Interviewer: What surface does this nanobody cover on its target, a DUF551 domain-containing protein from Enterobacterales?

The target sequence is MEWIKFAGGIDEGTYIVCTENKIVTEMKYISNKYAKTNRGRAPRWEWHGRVSPWKVTHFMEMPSPPSD

The starting binder is QVQLVESGGGLAKPGGSLRLSCVATGTGDRILLSGWYRQAPGKDRELVAEIFLENITNYADSVKGRFTISRDDAKNAVYLQMSDLKSEDTAVYYCNIIVLGKYPYIRRTDEYWGQGTRVTVSS

Predicted structure:
Amino acid sequence: MEWIKFAGGIDEGTYIVCTENKIVTEMKYISNKYAKTNRGRAPRWEWHGRVSPWKVTHFMEMPSPPSD
Amino acid sequence: QVQLVESGGGLAKPGGSLRLSCVATGTGDRILLSGWYRQAPGKDRELVAEIFLENITNYADSVKGRFTISRDDAKNAVYLQMSDLKSEDTAVYYCNIIVLGKYPYIRRTDEYWGQGTRVTVSS
């Protein structure tokens, strides 16, 4: 697994992220499709139910469960 | 084992002040988020204030300008300075922390809650 620079354009989902201050943690990349503005509908990183307080610089896909 | 010890609650008059303290023990892990929630009788628990690593803060609108959250990383402590208290501030206040733990080579986050400290504001 390798770090991918985040520049947007990824599917919604849960990812392993690295922040600008080097926190490695799980975050959700999601949008609020019911927001009334384009900015409110834009995808964002959420951490523990909050908009991420730190800029996400890199991400990885979550690994799939082992098949056996 | 992580434990949170809250103190500083009690009785205040409207317009008065209280300072809440929460000290975390048993964590060698980095605290990413500390905060205060409150729950009044018959109401849902609500966020009051939180402080993230790098001193990024967030306040409920109802307390903005009256309450100040701060942290002391050397003591693993978080504080809530409550000023200009109102009867609406009456509640049980809960300390909350999220730590970045280390389980061998895996980074994870764990959330912990205090037992609560009662604040009563009455004329």

Designer: It covers strand residue I23 and loop residues N21, W47, H48, R50, P53 and W54. The binder's L32, L33, F52, L53, I56 and I98 supply nonpolar packing, its Y37 and E50 bond with target R50, and its T109 bonds with target H48. Numbering is sequential along each chain, rather than by an antibody scheme. Every structure and binding effect here is computed, not measured.

Interviewer: How do V to T at position 99 and R to H at 107 affect the binder?

Designer: Favourably: predicted binding improves, making this our reference. Neither original residue has a steady contact, nor does T99, but H107 packs against target V24, and binder L32 gains target W54. The compact ring may suit that nonpolar spot, though the substitutions aren't separated.

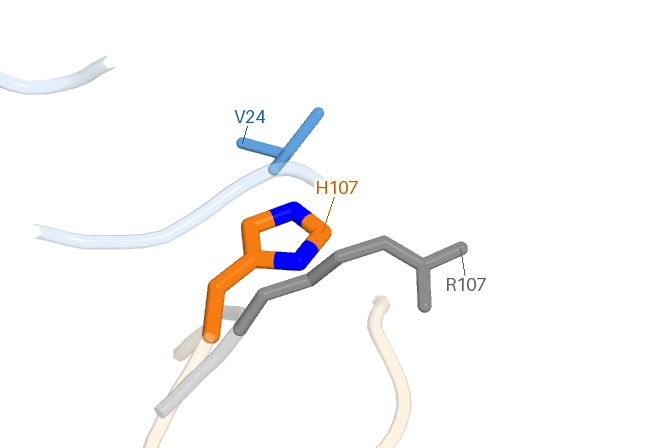
R to H at binder position 107 beside target V24, with the old side chain gray, the new one orange and target residues blue. Each close-up shows one of several predicted models, with close polar atoms joined by dashes; a bond that most other predictions lack is treated as absent in the text.

Interviewer: Does L to D at 53 with T to S at 109 at least match the reference?

Designer: No, it is predicted to fall short. L53 packs against target I23 and W54, and T109 hydrogen-bonds to H48. Aspartate offers less nonpolar surface, but the variant has no reliable pose to show what is lost.

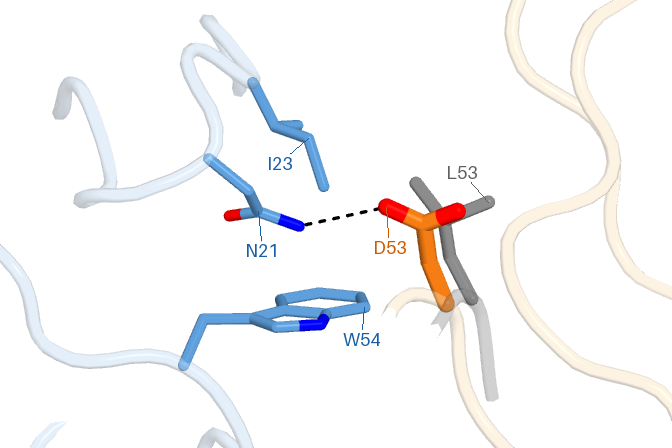
L to D at 53, with target N21, I23 and W54.

Interviewer: After E to V at 54 and T to S at 109, is binding more or less avid?

Designer: Much less, the predictions suggest. Valine cannot make the side-chain hydrogen bonds open to E54, which bonds with target N21. Without a dependable pose, I can't assign blame.

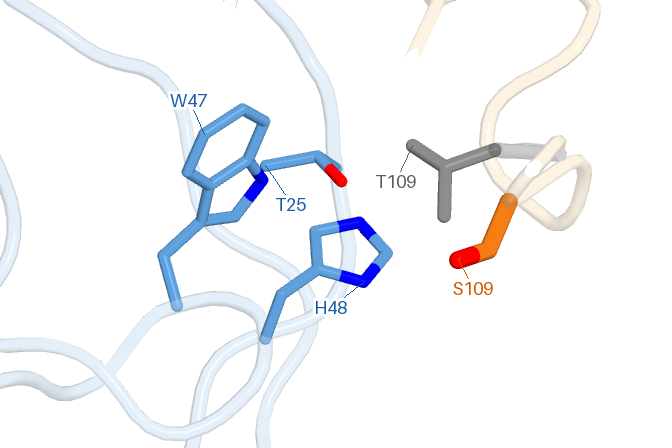
T to S at 109, with target T25, W47 and H48.

Interviewer: Characterise L to A at 32, L to D at 53 and T to S at 109.

Designer: Unfavourable: predicted binding suffers. L32 lies against target I23, W47 and W54, whereas A32 only grazes W54. D53 and S109 make hydrogen bonds, but binder E50 loses its salt bridge to target R50, and F52 leaves W47 and R50. Those losses may outweigh new contacts elsewhere.

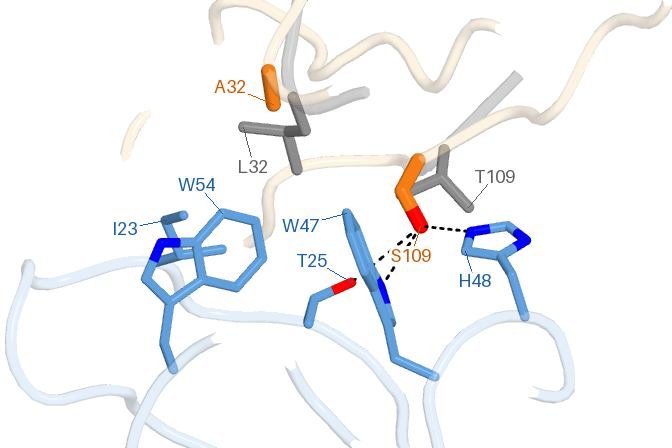
T to S at 109 and L to A at 32, with target I23, T25, W47, H48 and W54.

Interviewer: Do P to G at 104, Y to F at 105 and T to S at 109 clear the reference's bar?

Designer: No, they fall far short in the prediction, with no trustworthy pose. Neither P104 nor Y105 has a steady target contact. Glycine might loosen CDR3, the third binding loop, but that is conjecture.

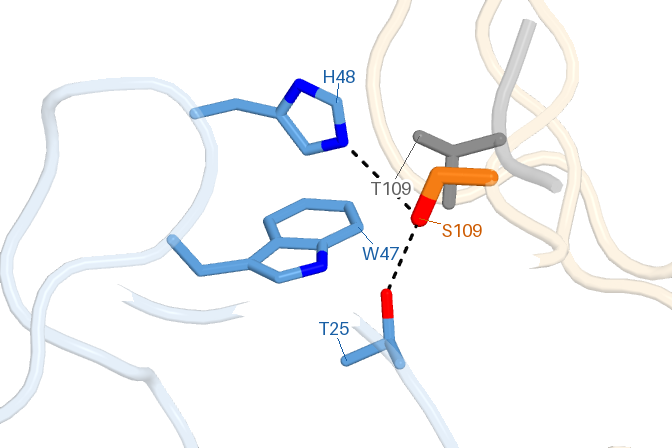
T to S at 109, with target T25, W47 and H48.

Interviewer: More or less avid with L to D at 53, E to V at 54 and Y to R at 103?

Designer: More avid, by prediction, and this becomes the reference. D53 gives up target I23 but still packs and bonds with W54. V54 trades target N21 for P53 and W54, whose rings suit a nonpolar side chain. Binder R30 takes up N21 and I23, and L100 reaches I23, perhaps compensating. Position 103 has no steady contact either way. Two of these substitutions appeared in weaker variants, so context seems to matter.

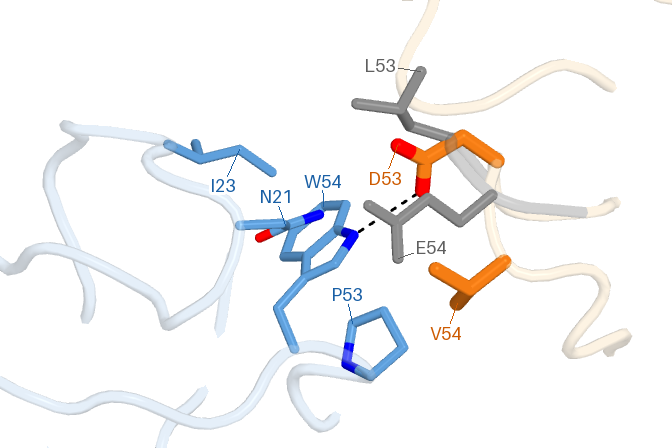
L to D at 53 and E to V at 54, with target N21, I23, P53 and W54.

Interviewer: What is the effect of I to V at 56 and K to W at 102?

Designer: Neutral: predicted binding is about unaltered, so the reference stays. Valine, one carbon smaller, still rests on target P53, and neither residue at 102 makes steady contact.

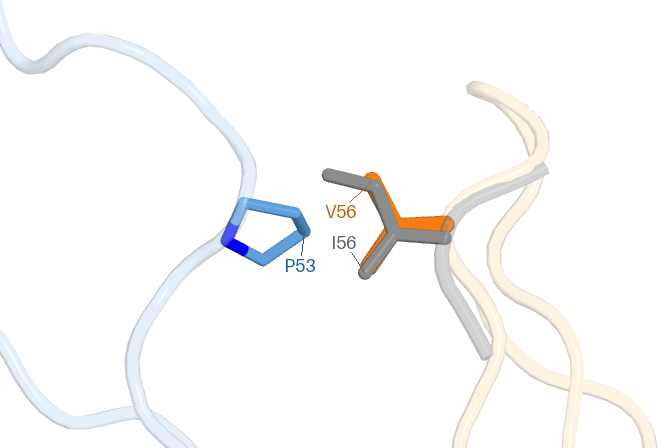
I to V at 56, with target P53.

Interviewer: Do G to I at 28, L to A at 32 and T to S at 109 measure up?

Designer: No, computed binding is weaker. Position 28 stays out of steady contact, A32 drops target I23, and S109 keeps the H48 bond. Binder H107 gains bonds to target V24, but R30 loses its bond to N21 and V54 its packing on W54, possibly a poor trade.

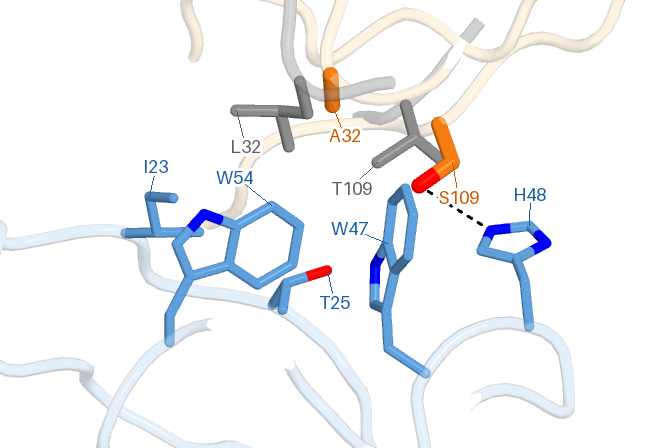
L to A at 32 and T to S at 109, with target I23, T25, W47, H48 and W54.

Interviewer: Is binding tighter or looser after L to F at 32, L to V at 33 and F to L at 52?

Designer: Far looser, it's predicted, and the pose is uncertain. All three original residues touch target W47, and F52 also spans R50, P53 and W54. Reshaping them together may spoil the fit around the tryptophans.

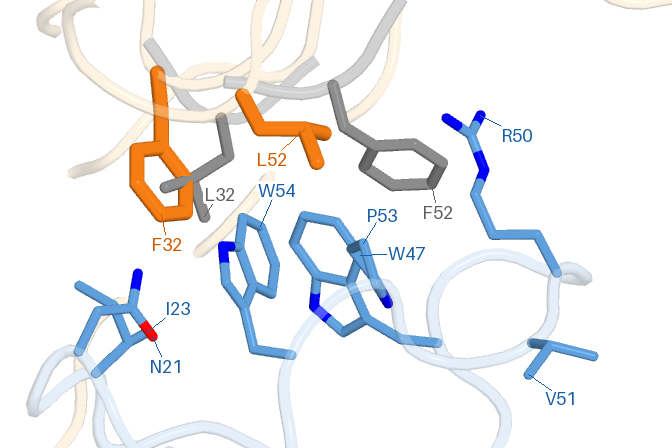
L to F at 32 and F to L at 52, with target N21, I23, W47, R50, V51, P53 and W54.

Interviewer: Characterise R to E at 30, L to F at 33 and L to S at 100.

Designer: Very unfavourable in the prediction, with no reliable pose. R30 bonds to target N21's backbone, L33 packs against W47 and R50, and L100 against I23. Reversed charge, extra bulk or lost nonpolar surface could each hurt.

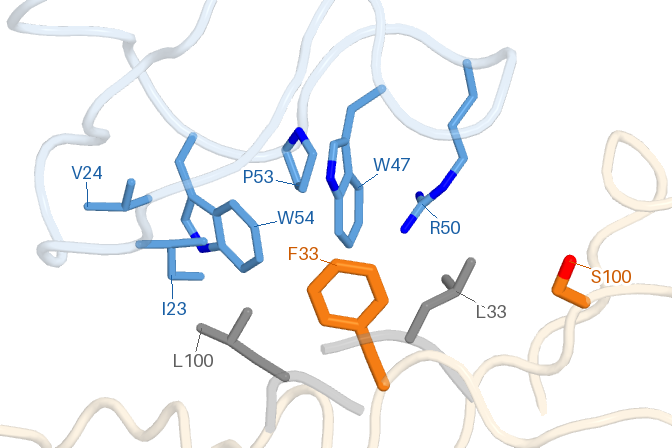
L to F at 33 and L to S at 100, with target I23, V24, W47, R50, P53 and W54.

Interviewer: Does L to A at 32 with K to W at 102 reach the bar?

Designer: Yes, it roughly matches the reference in predicted binding, without replacing it. A32 loses target I23, while W102 and binder I106 gain V24, and L100 reaches both target tryptophans. Binder R30 loses its N21 bond and I98 its H48 contact, so the changes may cancel.

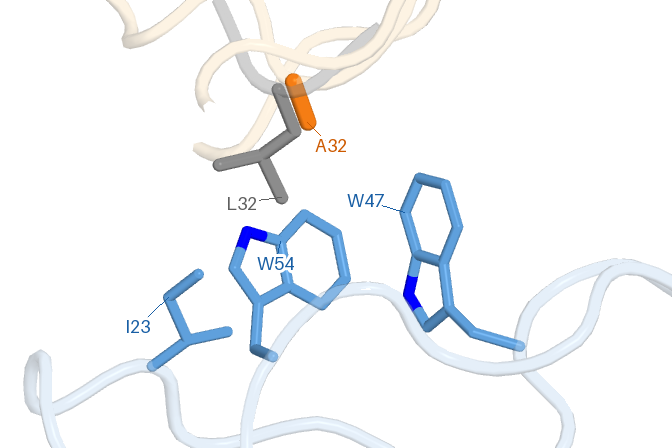
L to A at 32, with target I23, W47 and W54.

Interviewer: More or less avid after R to S at 30, D to N at 53 and T to Q at 109?

Designer: Far less, by prediction. The originals hydrogen-bond to target N21, W54 and H48, respectively. The replacements are polar too, but differ in reach or charge. No dependable pose shows which matters.

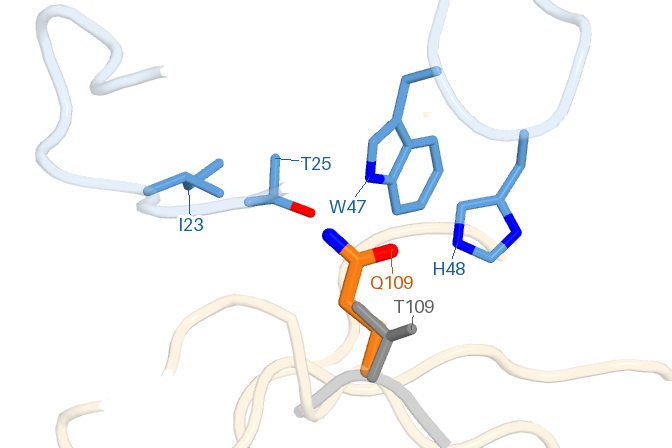
T to Q at 109, laid onto the reference's pose, with target I23, T25, W47 and H48.

Interviewer: What about R to T at 30, I to T at 56 and I to V at 98?

Designer: Predicted binding suffers badly, and the pose is unresolved. All three side chains shrink, which might weaken R30's hold on target N21 and I23, I56's on P53, and I98's on W47 and H48.

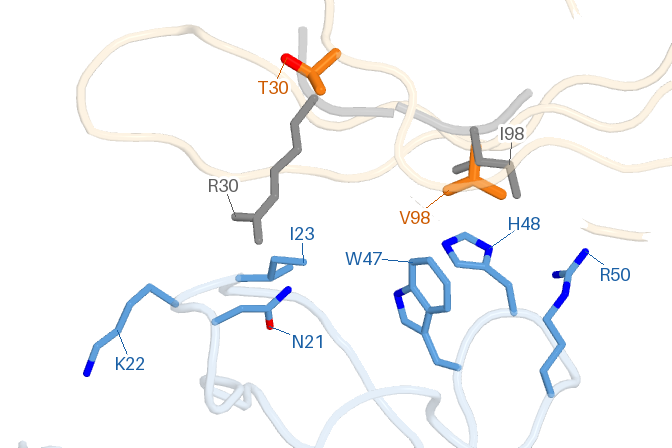
I to V at 98 and R to T at 30, with target N21, K22, I23, W47, H48 and R50.

Interviewer: Are V to D at 54, N to G at 55 and G to R at 101 as good as the reference?

Designer: No, they are predicted to be far worse, with no credible pose. Only V54 has steady contacts, with target P53 and W54. A charge may suit those rings poorly, and the glycine changes could alter loop shapes.

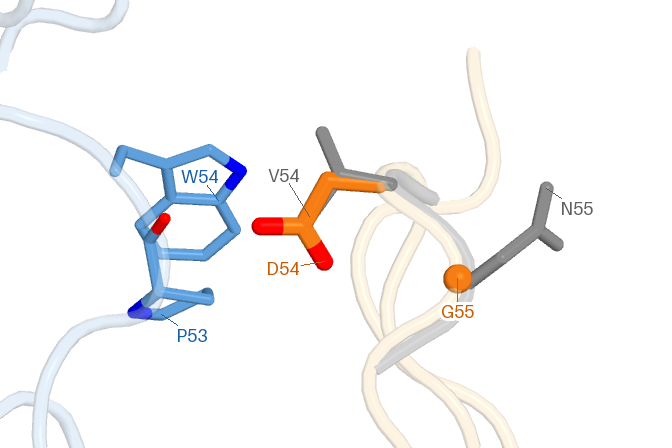
V to D at 54 and N to G at 55, laid onto the reference's pose, with target P53 and W54.

Interviewer: More or less avid with S to M at 34, I to V at 56 and Y to F at 105?

Designer: More avid, the predictions suggest, so all three carry forward. V56 keeps target P53, and positions 34 and 105 have no steady contact before or after. The contacts don't explain this gain.

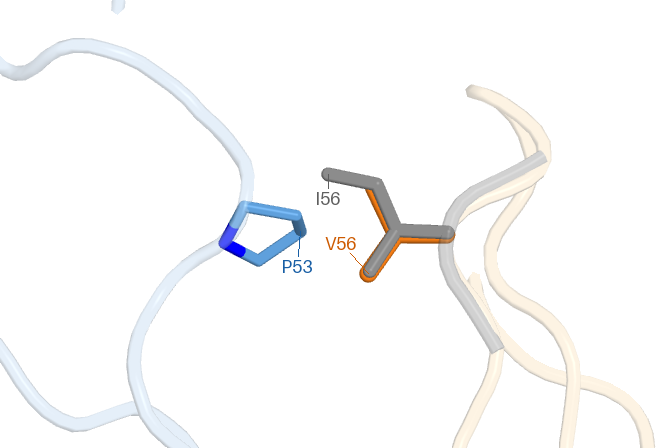
I to V at 56, with target P53.

Interviewer: Characterise R to S at 30, F to W at 52 and T to P at 109.

Designer: Strongly unfavourable for predicted binding. W52 keeps the same four target partners, but S30 loses N21 and I23, and P109 packs on W47 and H48 without the hydrogen bond. Binder L33 also leaves W47, and H107 shifts from V24 to T25. The lost bonds plausibly contribute.

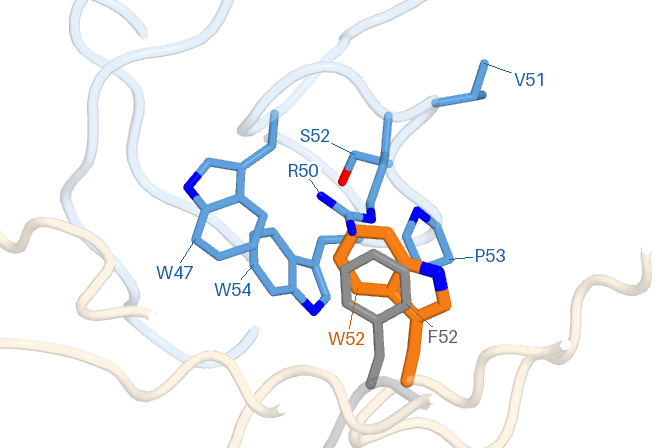
F to W at 52, with target W47, R50, V51, S52, P53 and W54.

Interviewer: Does L to P at 32 with F to W at 52 clear the bar?

Designer: No, it is predicted to fall short. P32 keeps both target tryptophans but loses I23, while W52 adds bulk without new partners. Binder I106 and H107 gain target I16 and I23, so contacts alone don't explain it. Proline may strain the loop, or tryptophan may crowd the site.

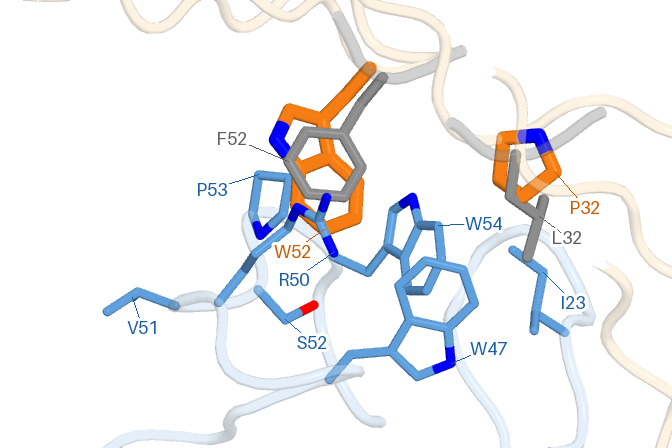
F to W at 52 and L to P at 32, with target I23, W47, R50, V51, S52, P53 and W54.

Interviewer: Tighter or looser after L to H at 32, D to I at 53 and H to W at 107?

Designer: Much looser, by prediction, with no reliable pose. Histidine brings polarity beside the target's tryptophans, isoleucine removes the carboxylate near W54, and tryptophan adds bulk by V24. Any could be responsible.

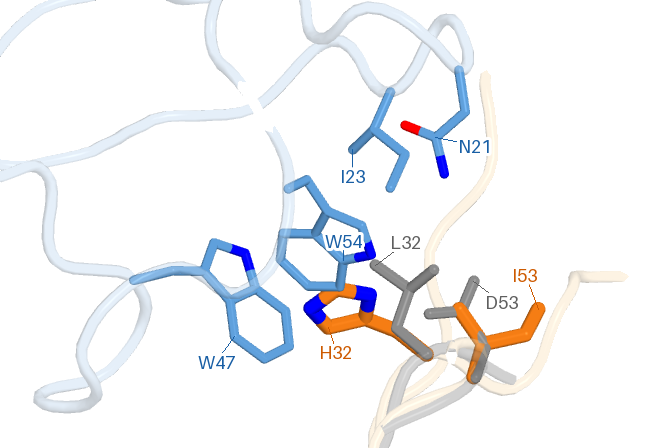
L to H at 32 and D to I at 53, laid onto the reference's pose, with target N21, I23, W47 and W54.

Interviewer: Characterise L to A at 32, K to W at 102 and T to S at 109.

Designer: Favourable: predicted binding improves, giving a new reference. A32 yields target I23 but keeps W47 and W54, which binder L100 now reaches, perhaps using the freed space. W102 gains target V24, H107 gains I23, and S109 both bonds and packs with H48. The first two substitutions were neutral together earlier, but the reference has since changed, so serine can't take sole credit.

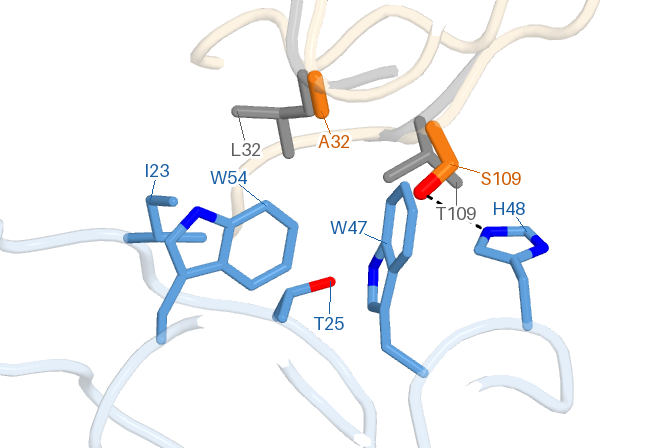
L to A at 32 and T to S at 109, with target I23, T25, W47, H48 and W54.

Interviewer: Which design is best overall?

Designer: That one. It is predicted to bind far better than the start, with moderate confidence in its interface.

Its sequence is QVQLVESGGGLAKPGGSLRLSCVATGTGDRIALMGWYRQAPGKDRELVAEIFDVNVTNYADSVKGRFTISRDDAKNAVYLQMSDLKSEDTAVYYCNIITLGWRPFIHRSDEYWGQGTRVTVSS

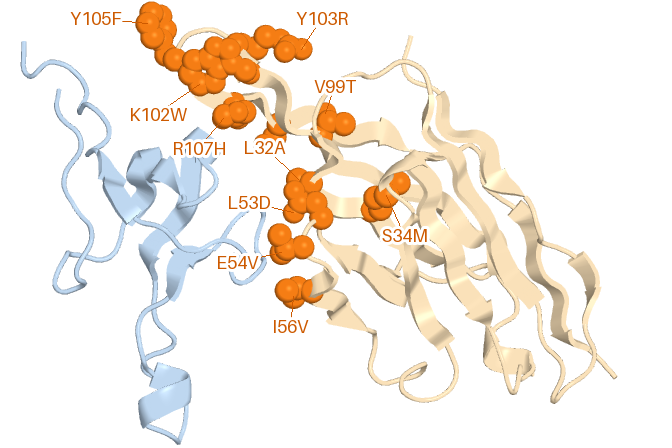
The final complex, target pale blue and binder pale orange, with side chains that differ from the start as orange spheres.

Interviewer: What does this target want from a binder?

Designer: The predictions favor nonpolar cover for target W47, P53 and W54, from binder F52, L33, I98 and L100, with small side chains at 32, 54 and 56. Around that, they favor Y37 and acidic E50 for target R50, D53 bonding to W54, and a small hydroxyl residue at 109 for H48. Along the target's I23 to T25 strand, they favor packing by R30, W102, I106 and H107, which also bonds to V24's backbone.

They disfavor variants that replace R30 or F52, put bulky rings or proline at 32, or put glutamine or proline at 109. Those substitutions always come with others, so each warning is tentative.